The starting design was a 74-residue minibinder whose two helices lay along a histidine-containing phosphotransfer protein from Solanoideae. All structures and binding effects described here were computed, and none were measured.

Target sequence: MMEDGAMGLINNEFEHLMISKRAEDPQFVVETIQEYCAEVKAILSQMKNDIATPDVEFSPLVASCDLVKKKSTRIGCELVISTCMLLIGACDERNKKKFSQTLELLKKDFSTTQSQLETYAWLERRIINVQVDQAESSGF

Starting binder sequence: DEDDEEEIKEIREFRAAKSKELSKEIKKLKKKADKILEAAKGGGSNSEEVLEELLEVARRLFFAFRSFFKKIVR

Here is the predicted structure of the unmutated complex.
Amino acid sequence: MMEDGAMGLINNEFEHLMISKRAEDPQFVVETIQEYCAEVKAILSQMKNDIATPDVEFSPLVASCDLVKKKSTRIGCELVISTCMLLIGACDERNKKKFSQTLELLKKDFSTTQSQLETYAWLERRIINVQVDQAESSGF
Amino acid sequence: DEDDEEEIKEIREFRAAKSKELSKEIKKLKKKADKILEAAKGGGSNSEEVLEELLEVARRLFFAFRSFFKKIVR
């Protein structure tokens, strides 16, 4: 894992999650992806609204960044984590313009990540369906 | 500061270019997966062969995602 770029590649954490849960509950993986994407999208939207106010408080924004980072760490979304660190940096500087620009970057990084996760979930469902059919047909 | 703002712009532009490359690779892999699944629906392929081909597509998606991440980390 570390040797694959020294940053803990997103796919290794994600792959371990998929393998560990596939035999137990294949719906769990798809639901986990959907929940992650919905939760992060909501947090990003709330941060966009917050930074648009004239009297923005950065302490709640740091908390939101930390929450996105925590959720992304659990599923292994390293790209989102990396950009969250830049966003926290903008909060530390109390730089509204830098925060807004970095938030737009995070939204694009999240959109890319969401597309990747949803593509993988789609393929995962097909693989599981074929495995179920194979087990029932081949008899062992 | 302005150096940081310019750095964010450079990151955004670089990632946009690499994301376009990734999108092309994903499109190719999805088309391959669709073709595999269409052939299975058509009744020509056995389940074991379909599974092996889909698993190879999954490995190539995994590799494409890893390669993309490595490219955009500066």

On the binder's first helix, D4, E5 and R15 formed salt bridges with target K98, K97 and D109, respectively, while A33 and D34 rested against target W122. The second helix supplied a hydrophobic stripe, running from V50 and L51 beside target V130 to F69 and I72 beside target L79. Each mutant was built from the best design so far, called the template, and compared with it.

E48K/F69M left predicted binding about unchanged. Binder E48 had only grazed target Q134, and lysine found no lasting partner. At position 69, methionine kept the contact with target L79 but gave up M7, L9 and E78, suggesting that the ring's broad reach was dispensable.

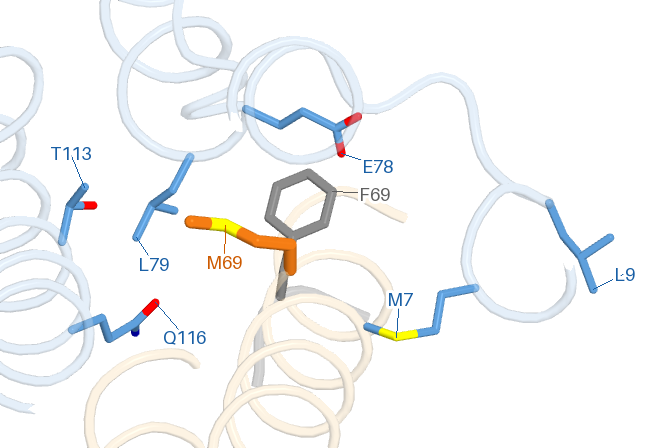
F69M with target M7, L9, E78 and L79, showing the old side chain in gray, the new one in orange and target residues in blue. These views use one predicted model apiece and draw its polar contacts as dashes; the discussion ignores those that don't recur across predictions.

The mutant E5L/F62Y also ranked level with the template. Leucine exchanged the salt bridge to target K97 for packing against K97, K98 and Q101. Tyrosine, on the second helix, stayed hydrogen-bonded to target N11, bonded to N12 as well and touched E15. These added contacts brought no net benefit.

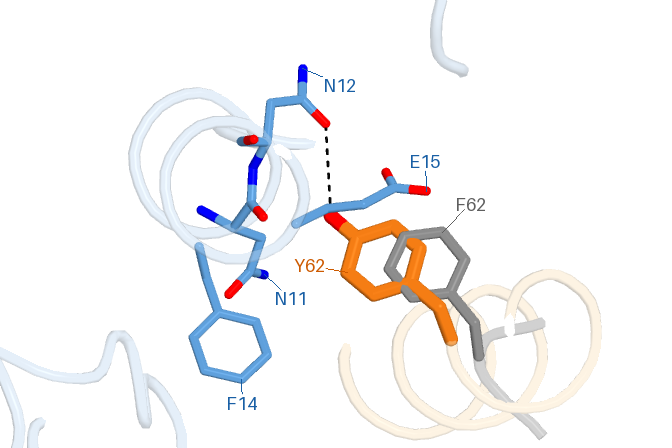
F62Y beside target N11, N12, F14 and E15.

With A33G/K70E, predicted binding was weaker. Removing the methyl group of binder A33 nearly abolished its contact with target W122, and glycine also tends to destabilize helices. Position 70 had no persistent target contact in either form, making glycine the likelier cause, although the charge reversal could have contributed.

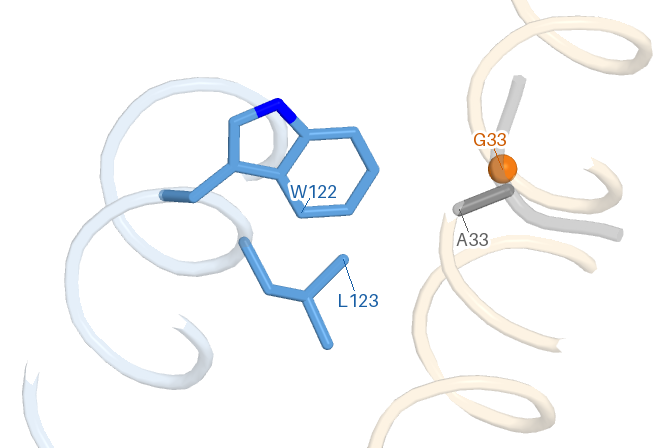
A33G next to target W122 and L123.

K30Y/L54I ranked worse. On the first helix, tyrosine reached target W122 as well as T119, and on the second, isoleucine reached target L123 as well as I127. Farther along, however, binder L61, F68 and F69 lost target T119, T112 and E78, respectively. The new shapes may have shifted how the second helix sat.

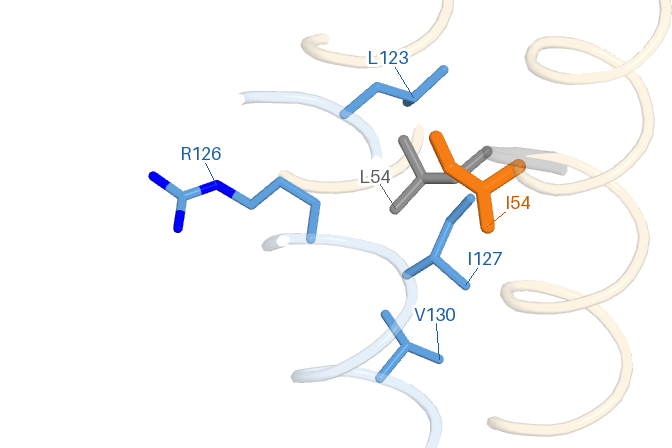
L54I among target L123, R126, I127 and V130.

R12N/K30N was predicted to be very harmful. Binder R12 had lain against target L105 and K108, and binder K30 against target T119. Asparagine lacks the long aliphatic stems that allow such packing. The mutant could not be placed reliably on the target, so this explanation rested on the old contacts alone.

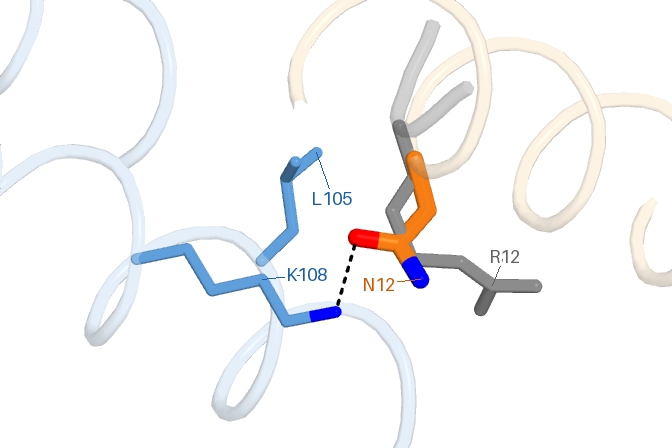
R12N with target L105 and K108.

D4R/F69L weakened predicted binding. Near the binder's N-terminus, arginine turned a salt bridge with target K98 into a close approach of positive charges, and binder I8 lost target Q101. Leucine at 69 retained only target L79. Methionine had done the same without a net penalty, which pointed toward repulsion at position 4.

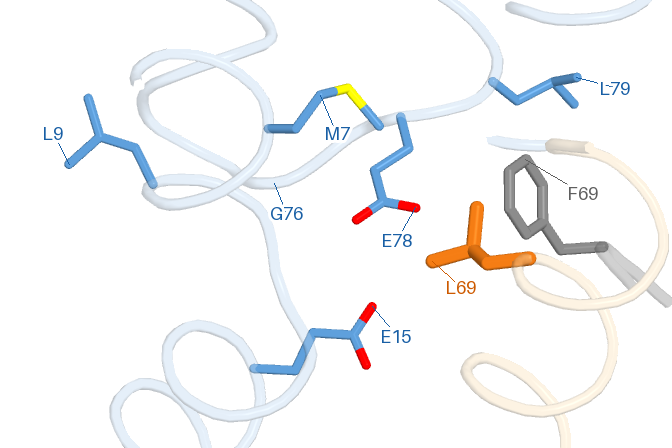
F69L near target M7, L9, E78 and L79.

For L51R/F69L, the ranking hardly moved. Arginine shifted the packing of position 51 from target V130 and Q131 to I127, while binder L69 touched target E78 and L79. Tolerance of F69L in this pairing added to the suspicion that D4R had caused the preceding loss.

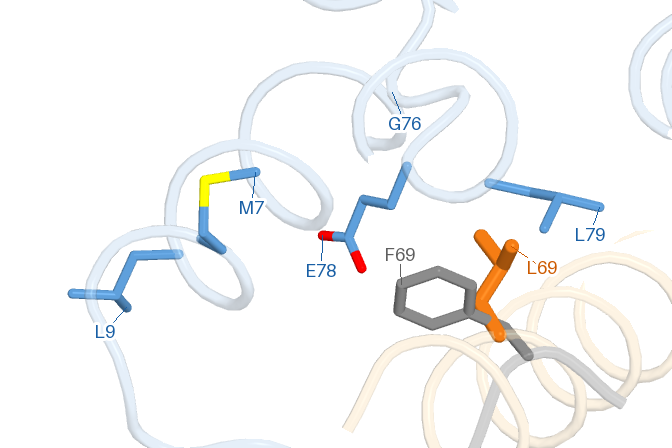
F69L with target M7, L9, G76, E78 and L79.

K30I/L37W was predicted to be harmless but offered no gain. Both replacements broadened the footprint of the first helix: isoleucine added target W122 to T119, and tryptophan extended from target R126 to N129 and V130. Covering more surface was evidently insufficient here.

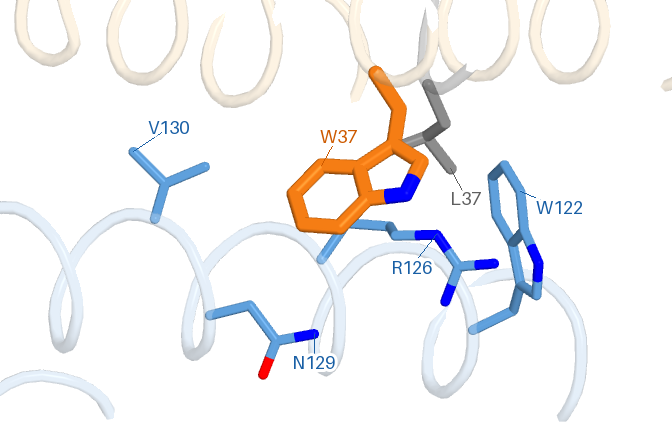
L37W alongside target W122, R126, N129 and V130.

The I26Y/A58F mutant ranked worse than the template. Tyrosine on the first helix kept target T119 and added Q116. On the second, alanine had only brushed target Y120 and L123, whereas phenylalanine pressed against L123. The contacts did not explain the decline, though crowding by the rings was possible.

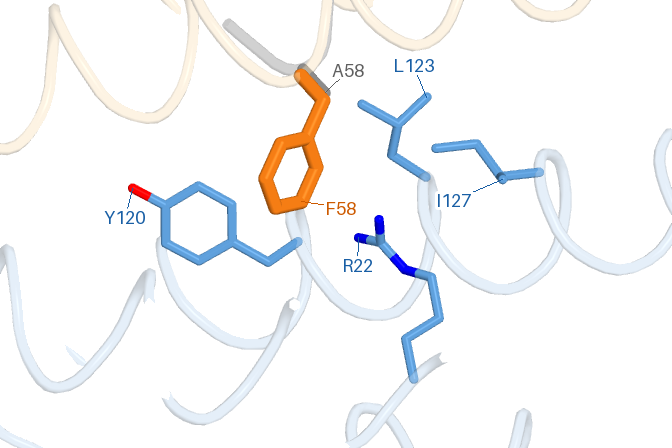
A58F among target R22, Y120, L123 and I127.

F62H/R66V gave weaker predicted binding. Histidine left target N11 and hydrogen-bonded to Y120, while valine lost the marginal contacts of binder R66 with target D4 and N11. Binder R15 also lost its hydrogen bond to target T83. A looser hold on the target's N-terminal loop may have contributed, but neither replacement was isolated.

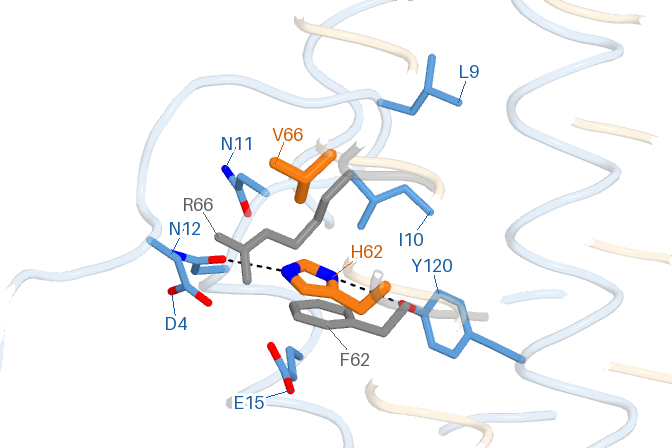
F62H/R66V with target D4, N11, E15 and Y120.

F69V/V73L was predicted to be helpful, and this mutant replaced the starting design as the template. Valine at 69 kept only target L9, but leucine at 73 reached target S82 from a previously unengaged position, and binder F62 gained target F14. Moving hydrophobic bulk one turn toward the binder's C-terminus may have suited this surface, though the credit belonged to the pair.

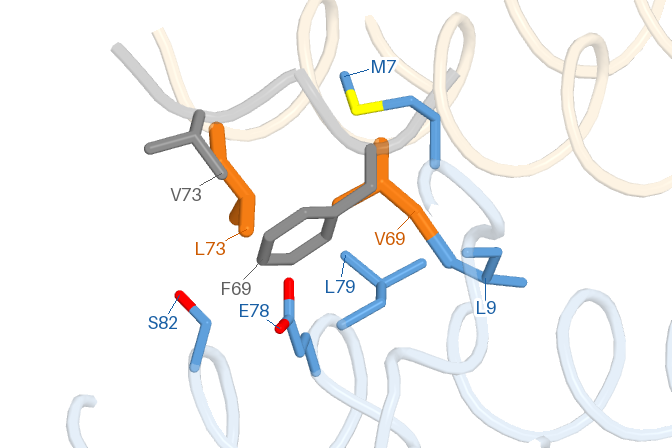
F69V/V73L beside target M7, L9, E78, L79 and S82.

On this template, E48A/R66N ranked about the same. Position 48 remained at the fringe of target Q134. Binder R66 had by now settled against target M7 and G8, with a salt bridge to E78. Asparagine instead hydrogen-bonded to the backbone of target I10 and N11, apparently an even exchange.

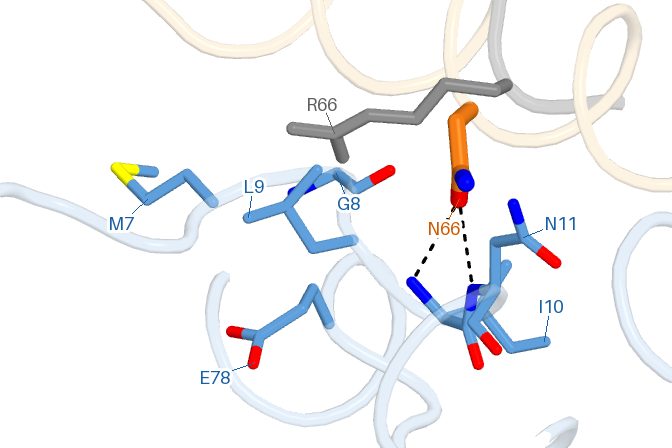
R66N with target M7, G8, I10, N11 and E78.

K30M/R66N made predicted binding stronger, and both replacements were carried forward. Methionine lay against target T119 and W122, as lysine had in the template, but without a charge. Asparagine gave up the salt bridge to target E78, stayed against G8 and hydrogen-bonded to the L9 backbone. Since the other R66N mutant had been neutral, a flexible nonpolar chain beside the tryptophan plausibly helped, although K30M was never tried alone.

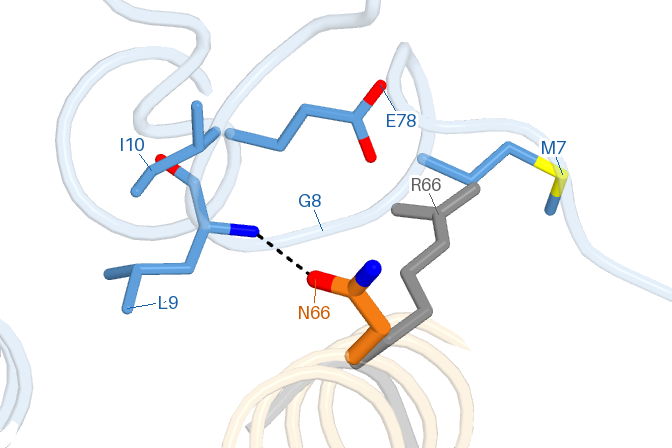
R66N near target M7, G8, L9, I10 and E78.

K70H/I72E ranked far worse than the new template. Histidine moved position 70 from target M7 to A6, and glutamate lost the packing of binder I72 against target L79. Distant contacts slipped too, including binder D34 with target W122. Placing a carboxylate at a hydrophobic contact seemed the likelier source of harm.

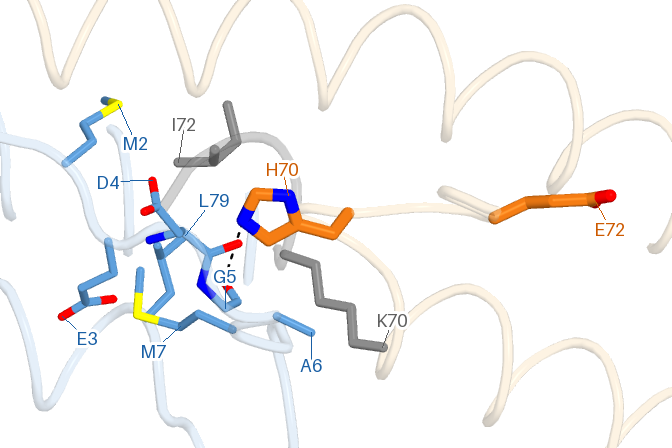
K70H/I72E with target A6, M7 and L79.

With D34S/L54F, predicted binding was far weaker, and no dependable bound arrangement emerged. In the template, binder D34 had met target W122, and binder L54 target I127. A rigid ring may not have fitted the leucine's space, but shortening residue 34 could also have mattered.

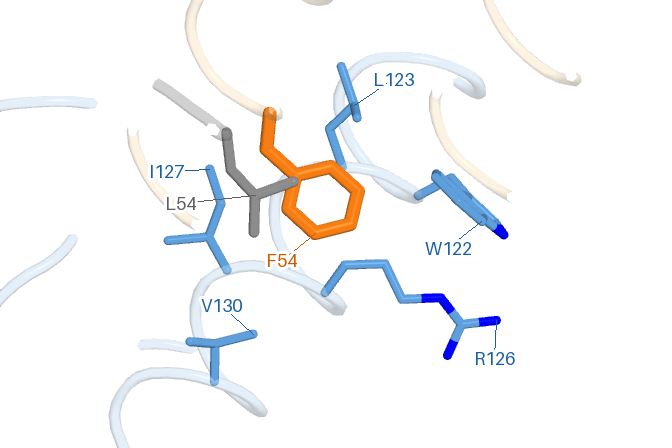
L54F among target W122, L123, R126, I127 and V130.

E5D/A58Q was predicted to be neutral, and the template was retained. Aspartate preserved the salt bridge to target K97 and hydrogen-bonded to Q101. Where alanine had touched only target L123, glutamine added packing with Y120 and I127 and hydrogen bonds to R22 and E124. The cost of removing water from these polar groups may have offset the new bonds.

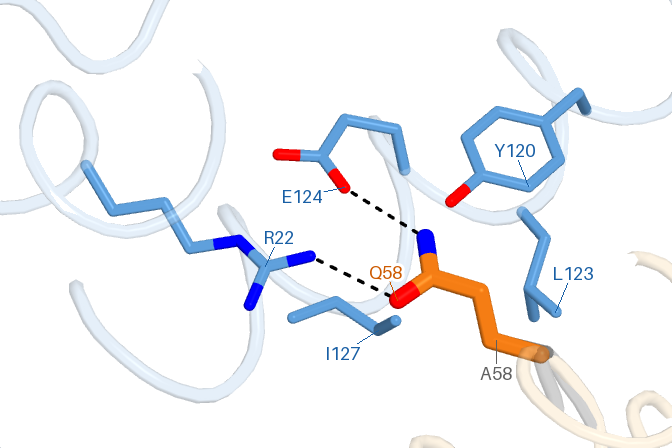
A58Q beside target R22, Y120, L123, E124 and I127.

The R15K/L55K mutant ranked much worse. Lysine at 15 kept the hydrogen bond to target T83 and the salt bridge to D109 but no longer touched L79. Lysine at 55 scarcely reached target I127, against which leucine had rested, and binder L73 also lost target L79. Reduced nonpolar packing was a plausible cause, though it could not be assigned to either replacement.

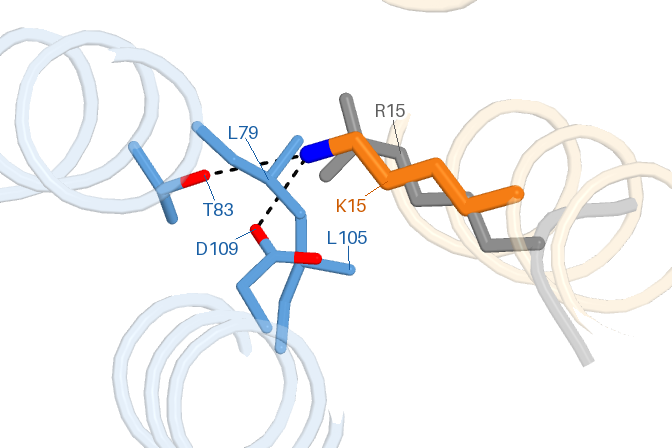
R15K with target L79, T83, L105 and D109.

The best design overall carried K30M/R66N/F69V/V73L. It ranked far better than the starting design, and its interface was predicted with confidence.

Final binder sequence: DEDDEEEIKEIREFRAAKSKELSKEIKKLMKKADKILEAAKGGGSNSEEVLEELLEVARRLFFAFNSFVKKILR

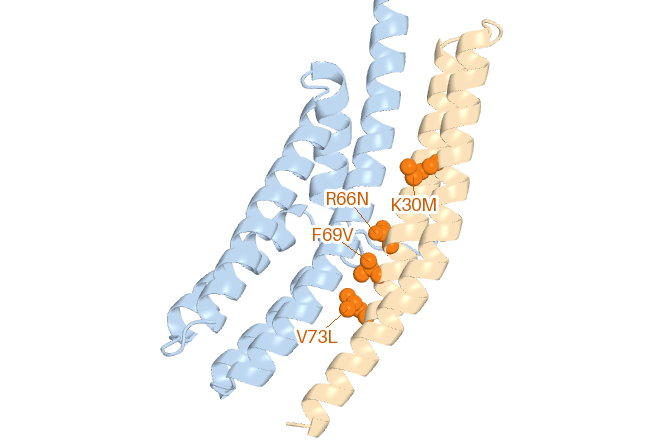
The whole final complex, with the target in pale blue, the binder in pale orange and the side chains of K30M/R66N/F69V/V73L as orange spheres.

Taken together, the predictions favored a long hydrophobic face on the second helix, with binder L54, L55, V57, L61, F65 and F68 following the target helix from I127 back to T112. Near the binder's C-terminus they favored aliphatic side chains, with V69 by the target's N-terminal loop and I72 and L73 over target L79 and S82, while the amide of binder N66 suited the loop's backbone. On the first helix, the preferred arrangement placed M30 and A33 against target W122, an acidic residue at 4 by target K98, and long arginines at 12 and 15 across target L105 and D109.

Because replacements came in pairs, the warnings for single positions remained inferences. The predictions disfavored mutants with charges at binder positions 55 or 72, a positive charge at 4, glycine at 33, short polar residues at 12 and 30, a reshaped L54, aromatic rings at 26 and 58, or histidine at 62 with valine at 66. Binder positions 5, 37, 48 and 51 were more forgiving. Extra contacts often brought no predicted gain, and the favored designs kept the central packing while making modest adjustments around it.